Student: The target is translation initiation factor 5A, from Archaea.

Target sequence: METKFAAVTSLRKGSYIVIDDKPCIIKSMDISKTGKHGHAKARIEAIGLIDGQKRVIVKPGHENVPVPIIEKRRAQVLSINEHANIMDMETYETFSAEVDEEIKGQIKEGKQVEYWKISGKNIIKRVV

Starting nanobody, numbered sequentially along the chain: EVQLVESGGGLVQAGGSLRLSCVASGISLSGAILAWYRQPPGNERDWVATILLALKSYADSVKGRFTVSRDNAKNTLYLQMNSLEPEDTATYYCWDIERDIWGQGTLVTVSS

Folding the sequences together gives this model.
């Protein structure tokens, strides 16, 4: 899964975070000082974006934690079977992408699509 | 005003089926991360299913029996519930995860 790092203190309710290699969204965050000299700790409650599971972690406020990279990109459809094979219009890399049931009938070879790259998955959002 | 409104609940015998609807107003469900939760009588809300674009995820207890879907043109989230069991009795809620907006719930009662 592609990730970047962010300081815990830069996160808030509604931020994305990776916990146990799962993409999550923060639903609450409590910051408290423990110990001497203002060492802050954050208790983070998050919900898995894909599995709906609640996860609770405690991290030092200065710690960098992984956050998911969510990219909206353009691709051309090369072929369609159970999944769509697409080619990214910037990198020209080819790969499988999952197709939203809503738009499955609109996708044809040669059409350009917008897709999201999240948590190691490529998901077609719409036909362009 | 922004609202999510569930419907389609009711009384059904074990083995039966129901389809729940969650209609959004004031916001578009296109591209939203949406979930169904349920609250059995006297218990906390439990996760049932999530839909993120084409990705659909289910709790182990409903996998193979429930299907989540979305109709963007009708701005509606659906939960198709098949092979219902008494343990599925609960108030079912839809949730827009990012906006943190819940519906009012629709009661499903599954009799033996």
């Amino acid at each position: 899964m592609e990730t970047k790092f962010a300081a815990v203190t830069s996160l808030r309710k509604g931020s994305y975070i990776v916990i146990d290699d799962k993409p999550c969204i923060i639903k609450s965050m409590d910051i408290s000082k423990t110990g001497k000299h203002g060492h802050a700790k954050a208790r983070i409650e998050a919900i898995g974006l894909i599995d709906g599971q609640k996860r609770v972690i405690v991290k030092p406020g200065h710690e960098n934690v992984p956050v998911p990279i969510i990219e909206k990109r353009r691709a051309q459809v090369l072929s369609i079977n159970e999944h769509a094979n697409i080619m990214d219009m910037e990198t020209y890399e080819t790969f499988s992408a999952e197709v939203d049931e809503e738009i499955k009938g609109q996708i044809k070879e040669g059409k350009q699509v917008e897709y999201w790259k999240i948590s190691g998955k490529n998901i077609i959002k719409r036909v362009v | 005003e922004v609202q999510l409104v569930e419907s389609g609940g009711g009384l059904v015998q074990a083995g039966g089926s129901l389809r729940l609807s969650c209609v959004a107003s004031g916001i578009s469900l296109s591209g939203a991360i949406l979930a169904w939760y349920r609250q059995p009588p006297g218990n906390e809300r439990d996760w049932v299913a999530t839909i993120l674009l084409a990705l659909k995820s289910y709790a182990d207890s409903v996998k193979g029996r429930f299907t989540v879907s979305r109709d963007n043109a009708k701005n509606t989230l659906y939960l198709q519930m098949n092979s219902l069991e008494p343990e599925d009795t609960a108030t079912y809620y839809c949730w827009d995860i990012e906006r943190d907006i819940w519906g009012q719930g629709t009661l499903v009662t599954v009799s033996s």

Tutor: Every structure and every effect on binding discussed here is a computational prediction, not a measurement.

Student: For Leu53Ile + Leu55Phe, both in the binder's CDR2, which way does predicted binding move?

Tutor: Downward. Leu53 lies against the target's Trp116, Ile123 and Lys125, and Leu55 against its Ile50 and Lys121. The variant has no reliable modelled placement. Both replacements are still hydrophobic, so shape may be the problem, though either could be responsible.

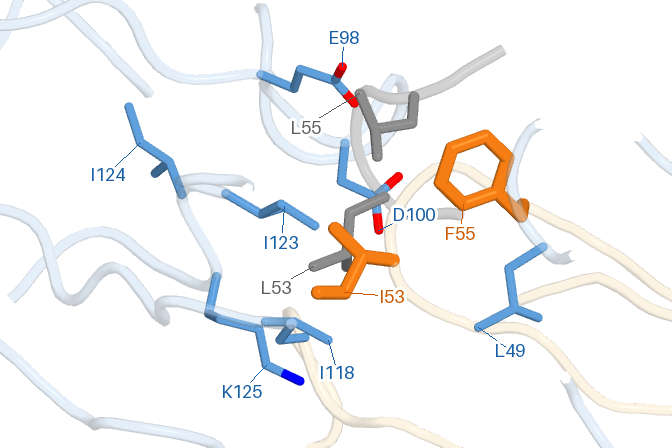
Leu53Ile + Leu55Phe near target Ile123 and Lys125, with old side chains gray, new ones orange and target residues blue. Only one of the repeated predictions is pictured each time, with dashes for its possible hydrogen bonds; the text follows the consensus of the predictions, so the two can differ.

Student: Does Ser57Leu + Ile97Val lose predicted affinity?

Tutor: Yes. Ser57, in CDR2, touches the target's Ile50 and hydrogen-bonds to its backbone, a bond leucine's side chain cannot make. Ile97, in CDR3, rests on the target's Ile25, and valine offers less surface. Either might explain why the variant finds no dependable position.

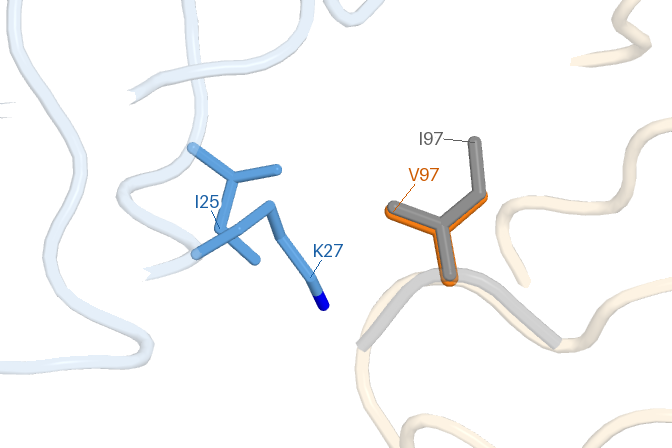
Ile97Val by target Ile25 and Lys27, overlaid on the earlier design's pose.

Student: Is Ser57Glu + Glu98His expected to gain or lose affinity against the best design so far?

Tutor: To lose it, and its placement is uncertain. Glutamate at 57 cannot donate serine's hydrogen bond and brings charge near the target's Asp51. The binder's Glu98, in CDR3, hydrogen-bonds to the target's Tyr16, which histidine may not reach in the same way.

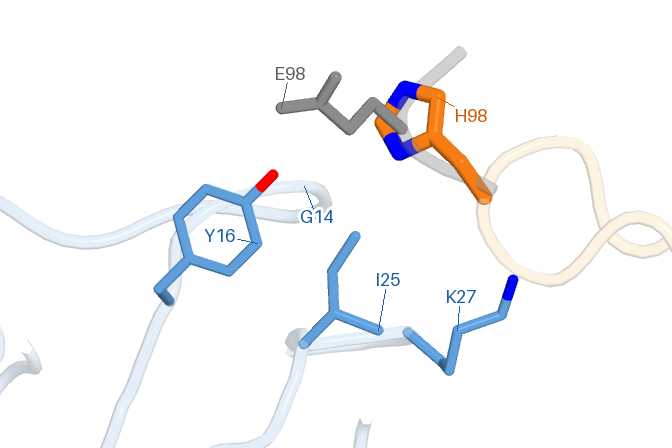
Glu98His near target Tyr16, Ile25 and Lys27.

Student: True or false: Ile97Met would outperform the best design so far.

Tutor: False, it is predicted to underperform. Ile97 has a backbone hydrogen bond to the target's Lys27 as well as its Ile25 contact. Methionine is also hydrophobic, but longer and more flexible. With no trustworthy arrangement for this variant, the contacts don't explain the loss.

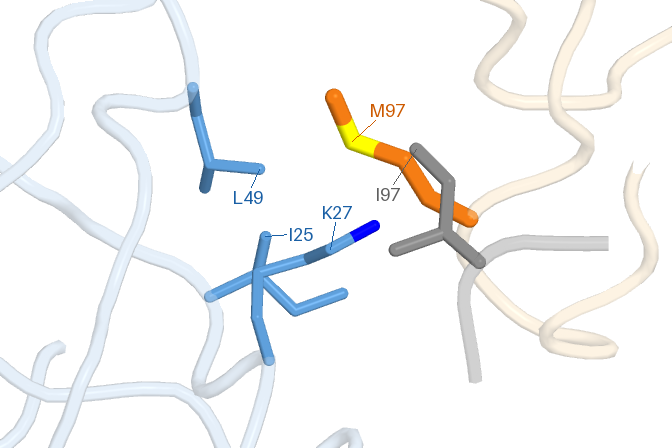
Ile97Met near target Ile25, Lys27 and Leu49.

Student: Does Gly31Asn + Ser57Ile make the binder less effective?

Tutor: Yes, in the prediction, and it no longer settles convincingly on the target. Gly31, in CDR1, only grazes the target's Trp116 and Lys125. Isoleucine at 57 removes the hydroxyl that bonds to the target's Ile50, a plausible cost, but the asparagine could matter too.

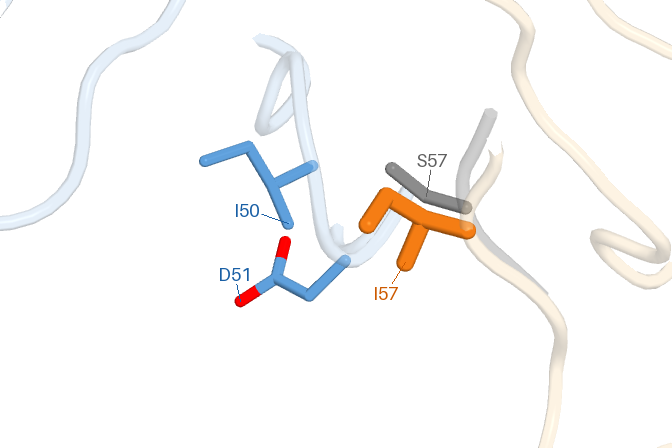
Ser57Ile beside target Ile50 and Asp51.

Student: Which way does Leu55Asp + Asp100Asn send predicted binding?

Tutor: Downward, with no clear docking position. Aspartate puts a charge where Leu55 meets the target's hydrophobic Ile50. Asparagine removes the charge behind the salt bridge from the binder's Asp100, in CDR3, to the target's Lys13. The starting sequence remains the best design so far.

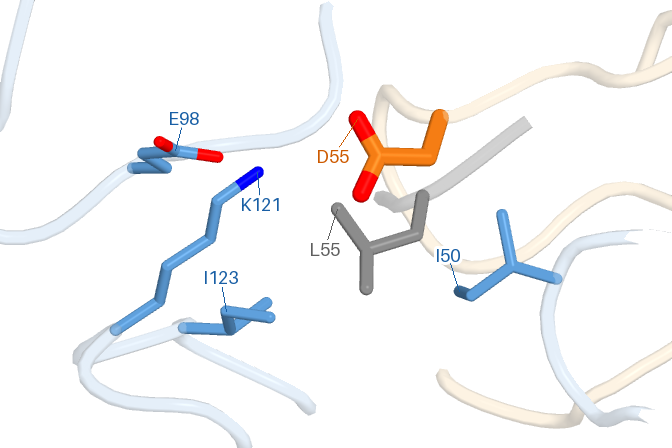
Leu55Asp among target Ile50, Glu98, Lys121 and Ile123.

Student: Does Leu53Phe lose predicted affinity?

Tutor: No, it gains a great deal and is carried forward. Phenylalanine meets the same target residues, Trp116, Ile123 and Lys125, and its broad, flat ring probably covers them better. The binder's Leu52 now reaches the target's Ile123, and its Ala54 makes a backbone-to-backbone hydrogen bond with the target's Ile124. The gain comes despite a lost salt bridge between framework Arg70 and the target's Asp100.

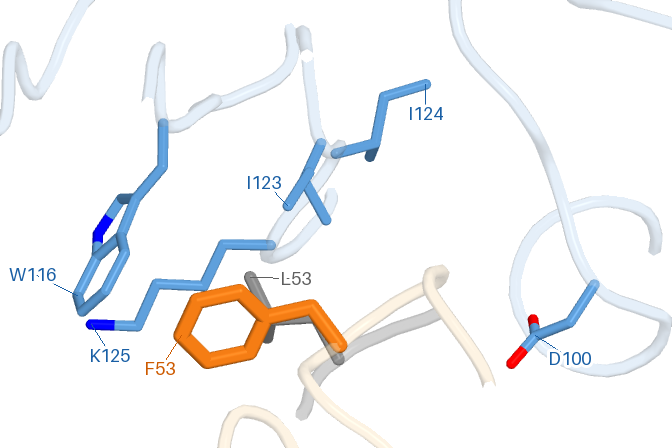
Leu53Phe near target Trp116, Ile123 and Lys125.

Student: Does Phe53Leu + Ala54Gly gain or lose affinity?

Tutor: It is predicted to lose. Leucine at 53 no longer contacts the target's Trp116, Gly54 lacks the bond to its Ile124, and the binder's Leu52 leaves its Ile123. The Arg70 salt bridge returns, evidently without compensating. Losing the ring probably costs, and glycine may also loosen the loop.

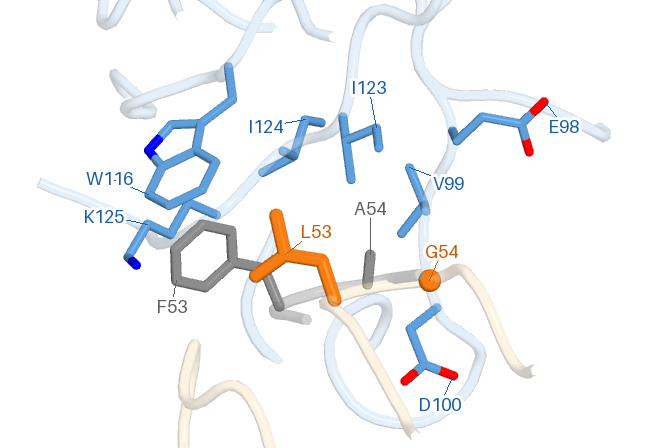
Phe53Leu + Ala54Gly near target Asp100, Trp116, Ile123 and Ile124.

Student: True or false: Leu55Asp + Asp100Asn, now with Phe53 present, would outperform the best design so far.

Tutor: False, it is predicted to fall far short, with no credible placement. Here Leu55 also touches the target's Ile123, and the binder's Asp100 still pairs with the target's Lys13. The ring apparently cannot offset a charge in that hydrophobic spot, the missing salt bridge, or both.

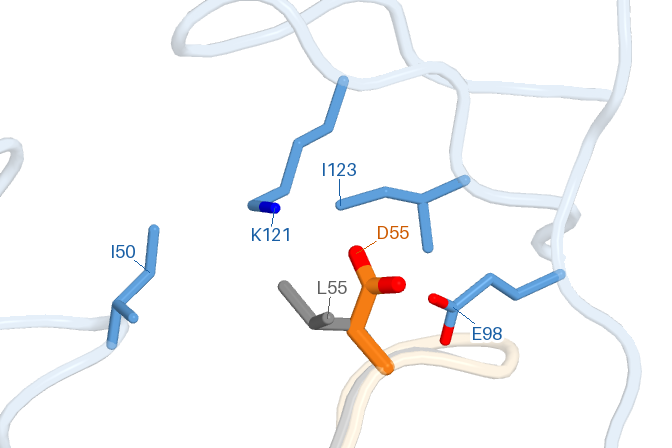
Leu55Asp by target Ile50, Lys121 and Ile123, overlaid on the earlier design's pose.

Student: Does Phe53Val + Glu98Asp make the binder less effective?

Tutor: Yes, much less in the model, which cannot place it with confidence. Both side chains shrink. Valine probably cannot span the target's Trp116, Ile123 and Lys125, and aspartate may fall short of the hydrogen bond to its Tyr16.

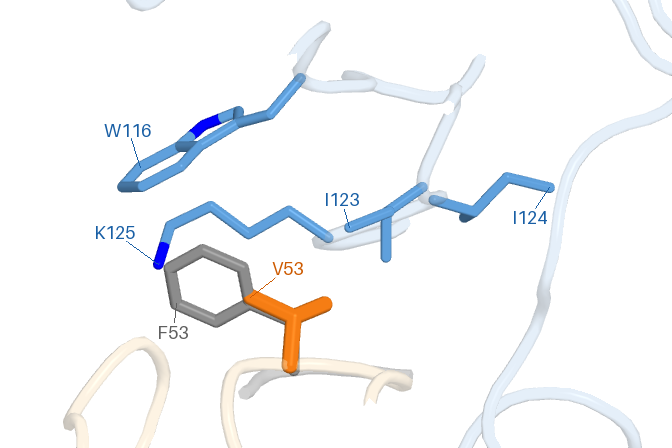
Phe53Val near target Trp116, Ile123 and Lys125.

Student: For Ile33Val, in CDR1, which way does predicted binding go?

Tutor: Downward. Ile33 brushes the target's Tyr16, Leu49 and Trp116, while the smaller valine keeps only a faint contact with Leu49. The bond from the binder's Ala54 to the target's Ile124 also disappears, suggesting a shift in how CDR2 sits.

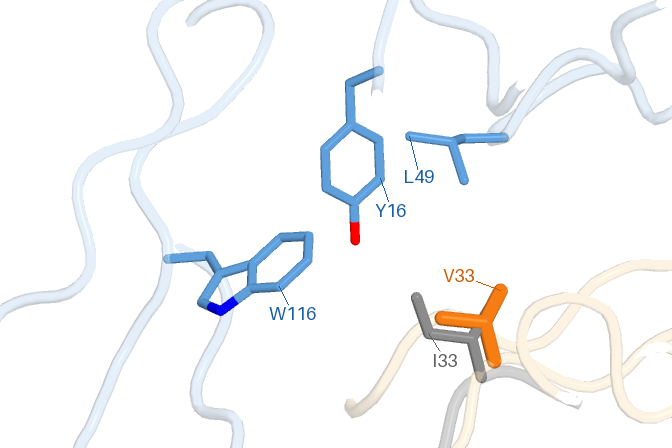
Ile33Val near target Tyr16, Leu49 and Trp116.

Student: Does Gly31Leu + Ile97Met lose predicted affinity?

Tutor: No, it gains, and both changes stay. Leu31 lightly touches the target's Lys125 and Arg126, where glycine just reached Lys125. Met97 trades the target's Ile25 for Ile47 and Leu49, hydrophobic partners suited to its long side chain. The binder's Ile33, Leu52 and Leu55 gain contacts with the target's Leu49, Trp116 and Glu98 respectively, though Phe53 loses Ile123. Since Ile97Met alone hurt the starting design, its value may depend on Phe53 or Leu31, or the leucine may supply the gain.

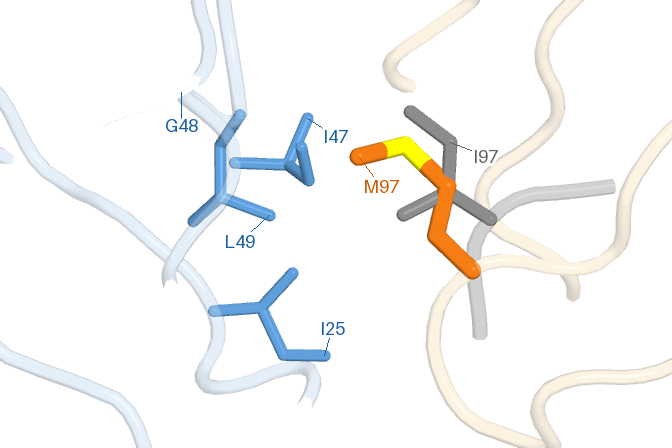
Ile97Met near target Ile25, Ile47 and Leu49.

Student: Is Leu55His expected to gain or lose affinity?

Tutor: To lose a great deal, leaving its position unresolved. Leu55 sits among the target's Ile50, Glu98, Lys121 and Ile123. Histidine is rigid and more polar. Given the losses in variants carrying phenylalanine or aspartate here, the site seems to prefer a flexible aliphatic side chain.

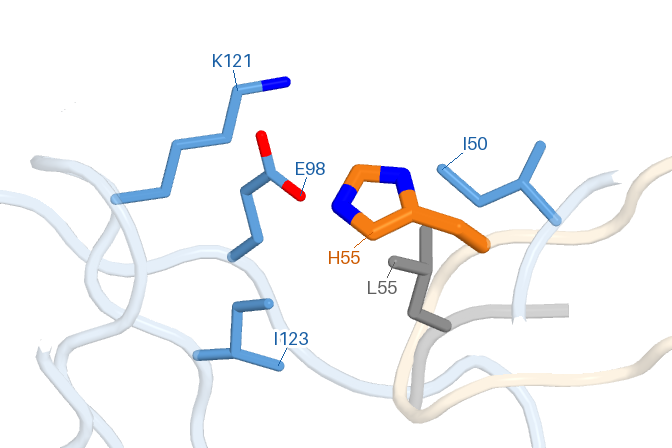
Leu55His among target Ile50, Glu98, Lys121 and Ile123.

Student: True or false: Ile33Val + Leu52Ile would outperform the best design so far.

Tutor: True, by prediction, and both are kept. Val33 retains the target's Trp116 but gives up Leu49, which Ile52 takes over, leaving Ile123 and keeping Trp116. The binder's Thr50 gains a hydrogen bond to the target's Leu49 backbone, its Trp47 meets Ile50, and its Leu31 settles against Lys125. Ala54 loses its backbone bond, and Leu55 loses the target's Glu98 and Lys121. Valine alone hurt earlier, so the two changes may fit together as a pair, though neither is isolated in this design.

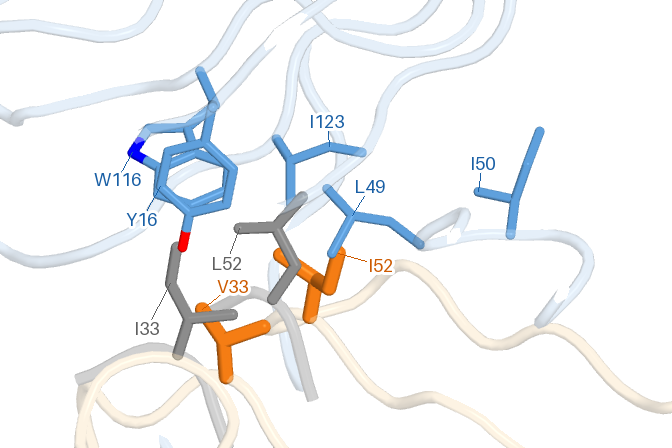
Ile33Val + Leu52Ile near target Leu49, Trp116 and Ile123.

Student: Does Phe53Tyr + Ser57Leu make the binder less effective?

Tutor: Yes, far less by prediction, with no secure placement. Phe53 now lies against the target's Trp116, Ile123 and Lys125, where tyrosine's hydroxyl might lack room or a partner. But leucine also enlarges Ser57, which sits against the target's Ile50, so the ring cannot take the blame alone.

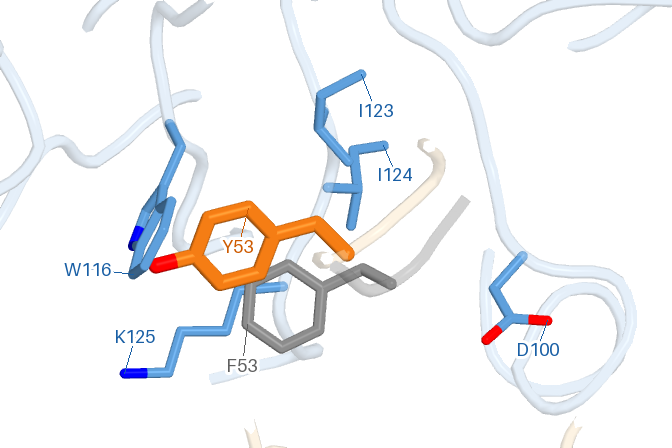
Phe53Tyr by target Trp116, Ile123 and Lys125, overlaid on the earlier design's pose.

Student: Which way does Leu31Phe + Phe53Leu move predicted binding?

Tutor: Sharply downward, and the modelled complex is unreliable. Leu31 rests on the target's Lys125 and Arg126, where a ring may be too bulky. Position 53 meanwhile loses the ring that helped so much against the target's Trp116 patch, and one at 31 appears to be no substitute.

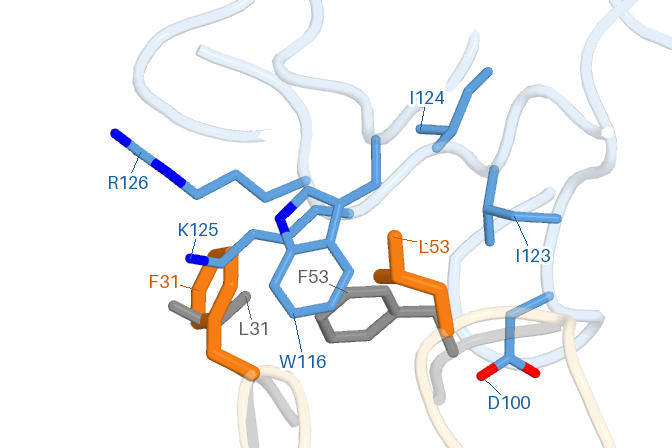
Leu31Phe + Phe53Leu by target Trp116, Lys125 and Arg126, overlaid on the earlier design's pose.

Student: Does Phe53His lose predicted affinity?

Tutor: Yes, heavily, and it finds no convincing position. Histidine keeps a flat ring, but a smaller, more polar one. This single change suggests that the target's Trp116, Ile123 and the hydrocarbon stem of Lys125 want a broad nonpolar face.

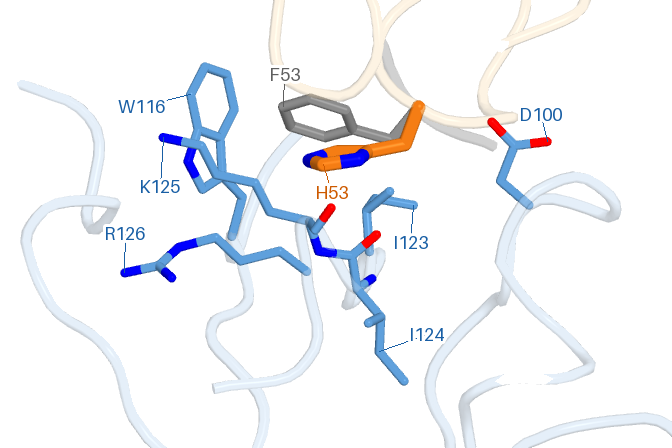
Phe53His by target Trp116, Ile123 and Lys125, overlaid on the earlier design's pose.

Student: Does Leu31Arg + Ala54Leu gain or lose affinity?

Tutor: It is predicted to lose a lot, and its placement is doubtful. Arginine brings positive charge next to the target's Lys125 and Arg126, which may repel it. Ala54 already fits against the target's Glu98, Val99 and Asp100, so leucine may crowd them.

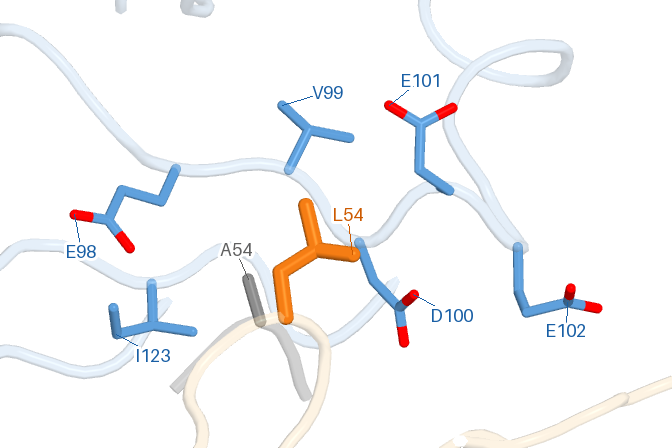
Ala54Leu by target Glu98, Val99 and Asp100, overlaid on the earlier design's pose.

Student: Which design is best overall?

Tutor: The one carrying Gly31Leu + Ile33Val + Leu52Ile + Leu53Phe + Ile97Met. It is predicted to bind far better than the start, with a confidently modelled interface.

Its sequence is: EVQLVESGGGLVQAGGSLRLSCVASGISLSLAVLAWYRQPPGNERDWVATIIFALKSYADSVKGRFTVSRDNAKNTLYLQMNSLEPEDTATYYCWDMERDIWGQGTLVTVSS

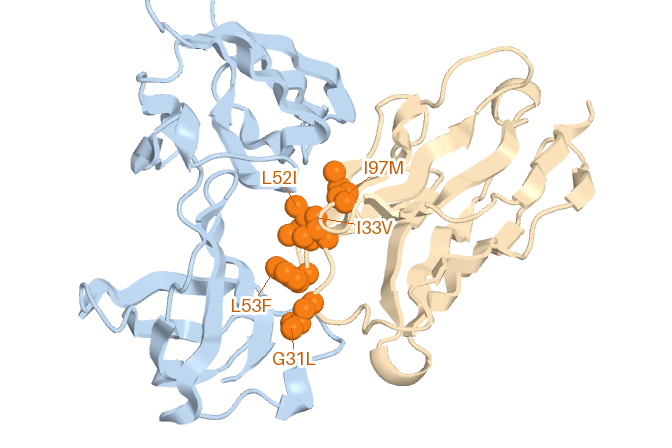
The whole final complex, with the target pale blue, the binder pale orange and side chains that differ from the start as orange spheres.

Student: What does this target want from a binder?

Tutor: The predictions favor hydrophobic side chains of the right shape. The clearest case is phenylalanine at binder position 53, against the target's Trp116, Ile123 and Lys125. Around it, the binder's Val33 and Ile52 share the target's Trp116, Leu55 covers Ile123, and Leu31 meets Lys125 and Arg126. Trp47, Trp95 and Met97 cover the neighboring surface around the target's Ile25, Ile47, Leu49 and Ile50. Val33 and Met97 appear useful only in the right company.

Small residues seem to suit binder positions 54 and 57. The favored design also holds polar links from binder to target: Thr50 to the Leu49 backbone, Glu98 to Tyr16, Asp100 to Lys13 and Lys27, and Arg70, its bridge restored, to Asp100.

The predictions argue most directly against histidine at 53 or 55. Less certainly, because the changes came in pairs, they disfavor smaller side chains or tyrosine at 53, charge at 31 or 55, bulk at 54 or 57, and altering the binder's Glu98 or Asp100.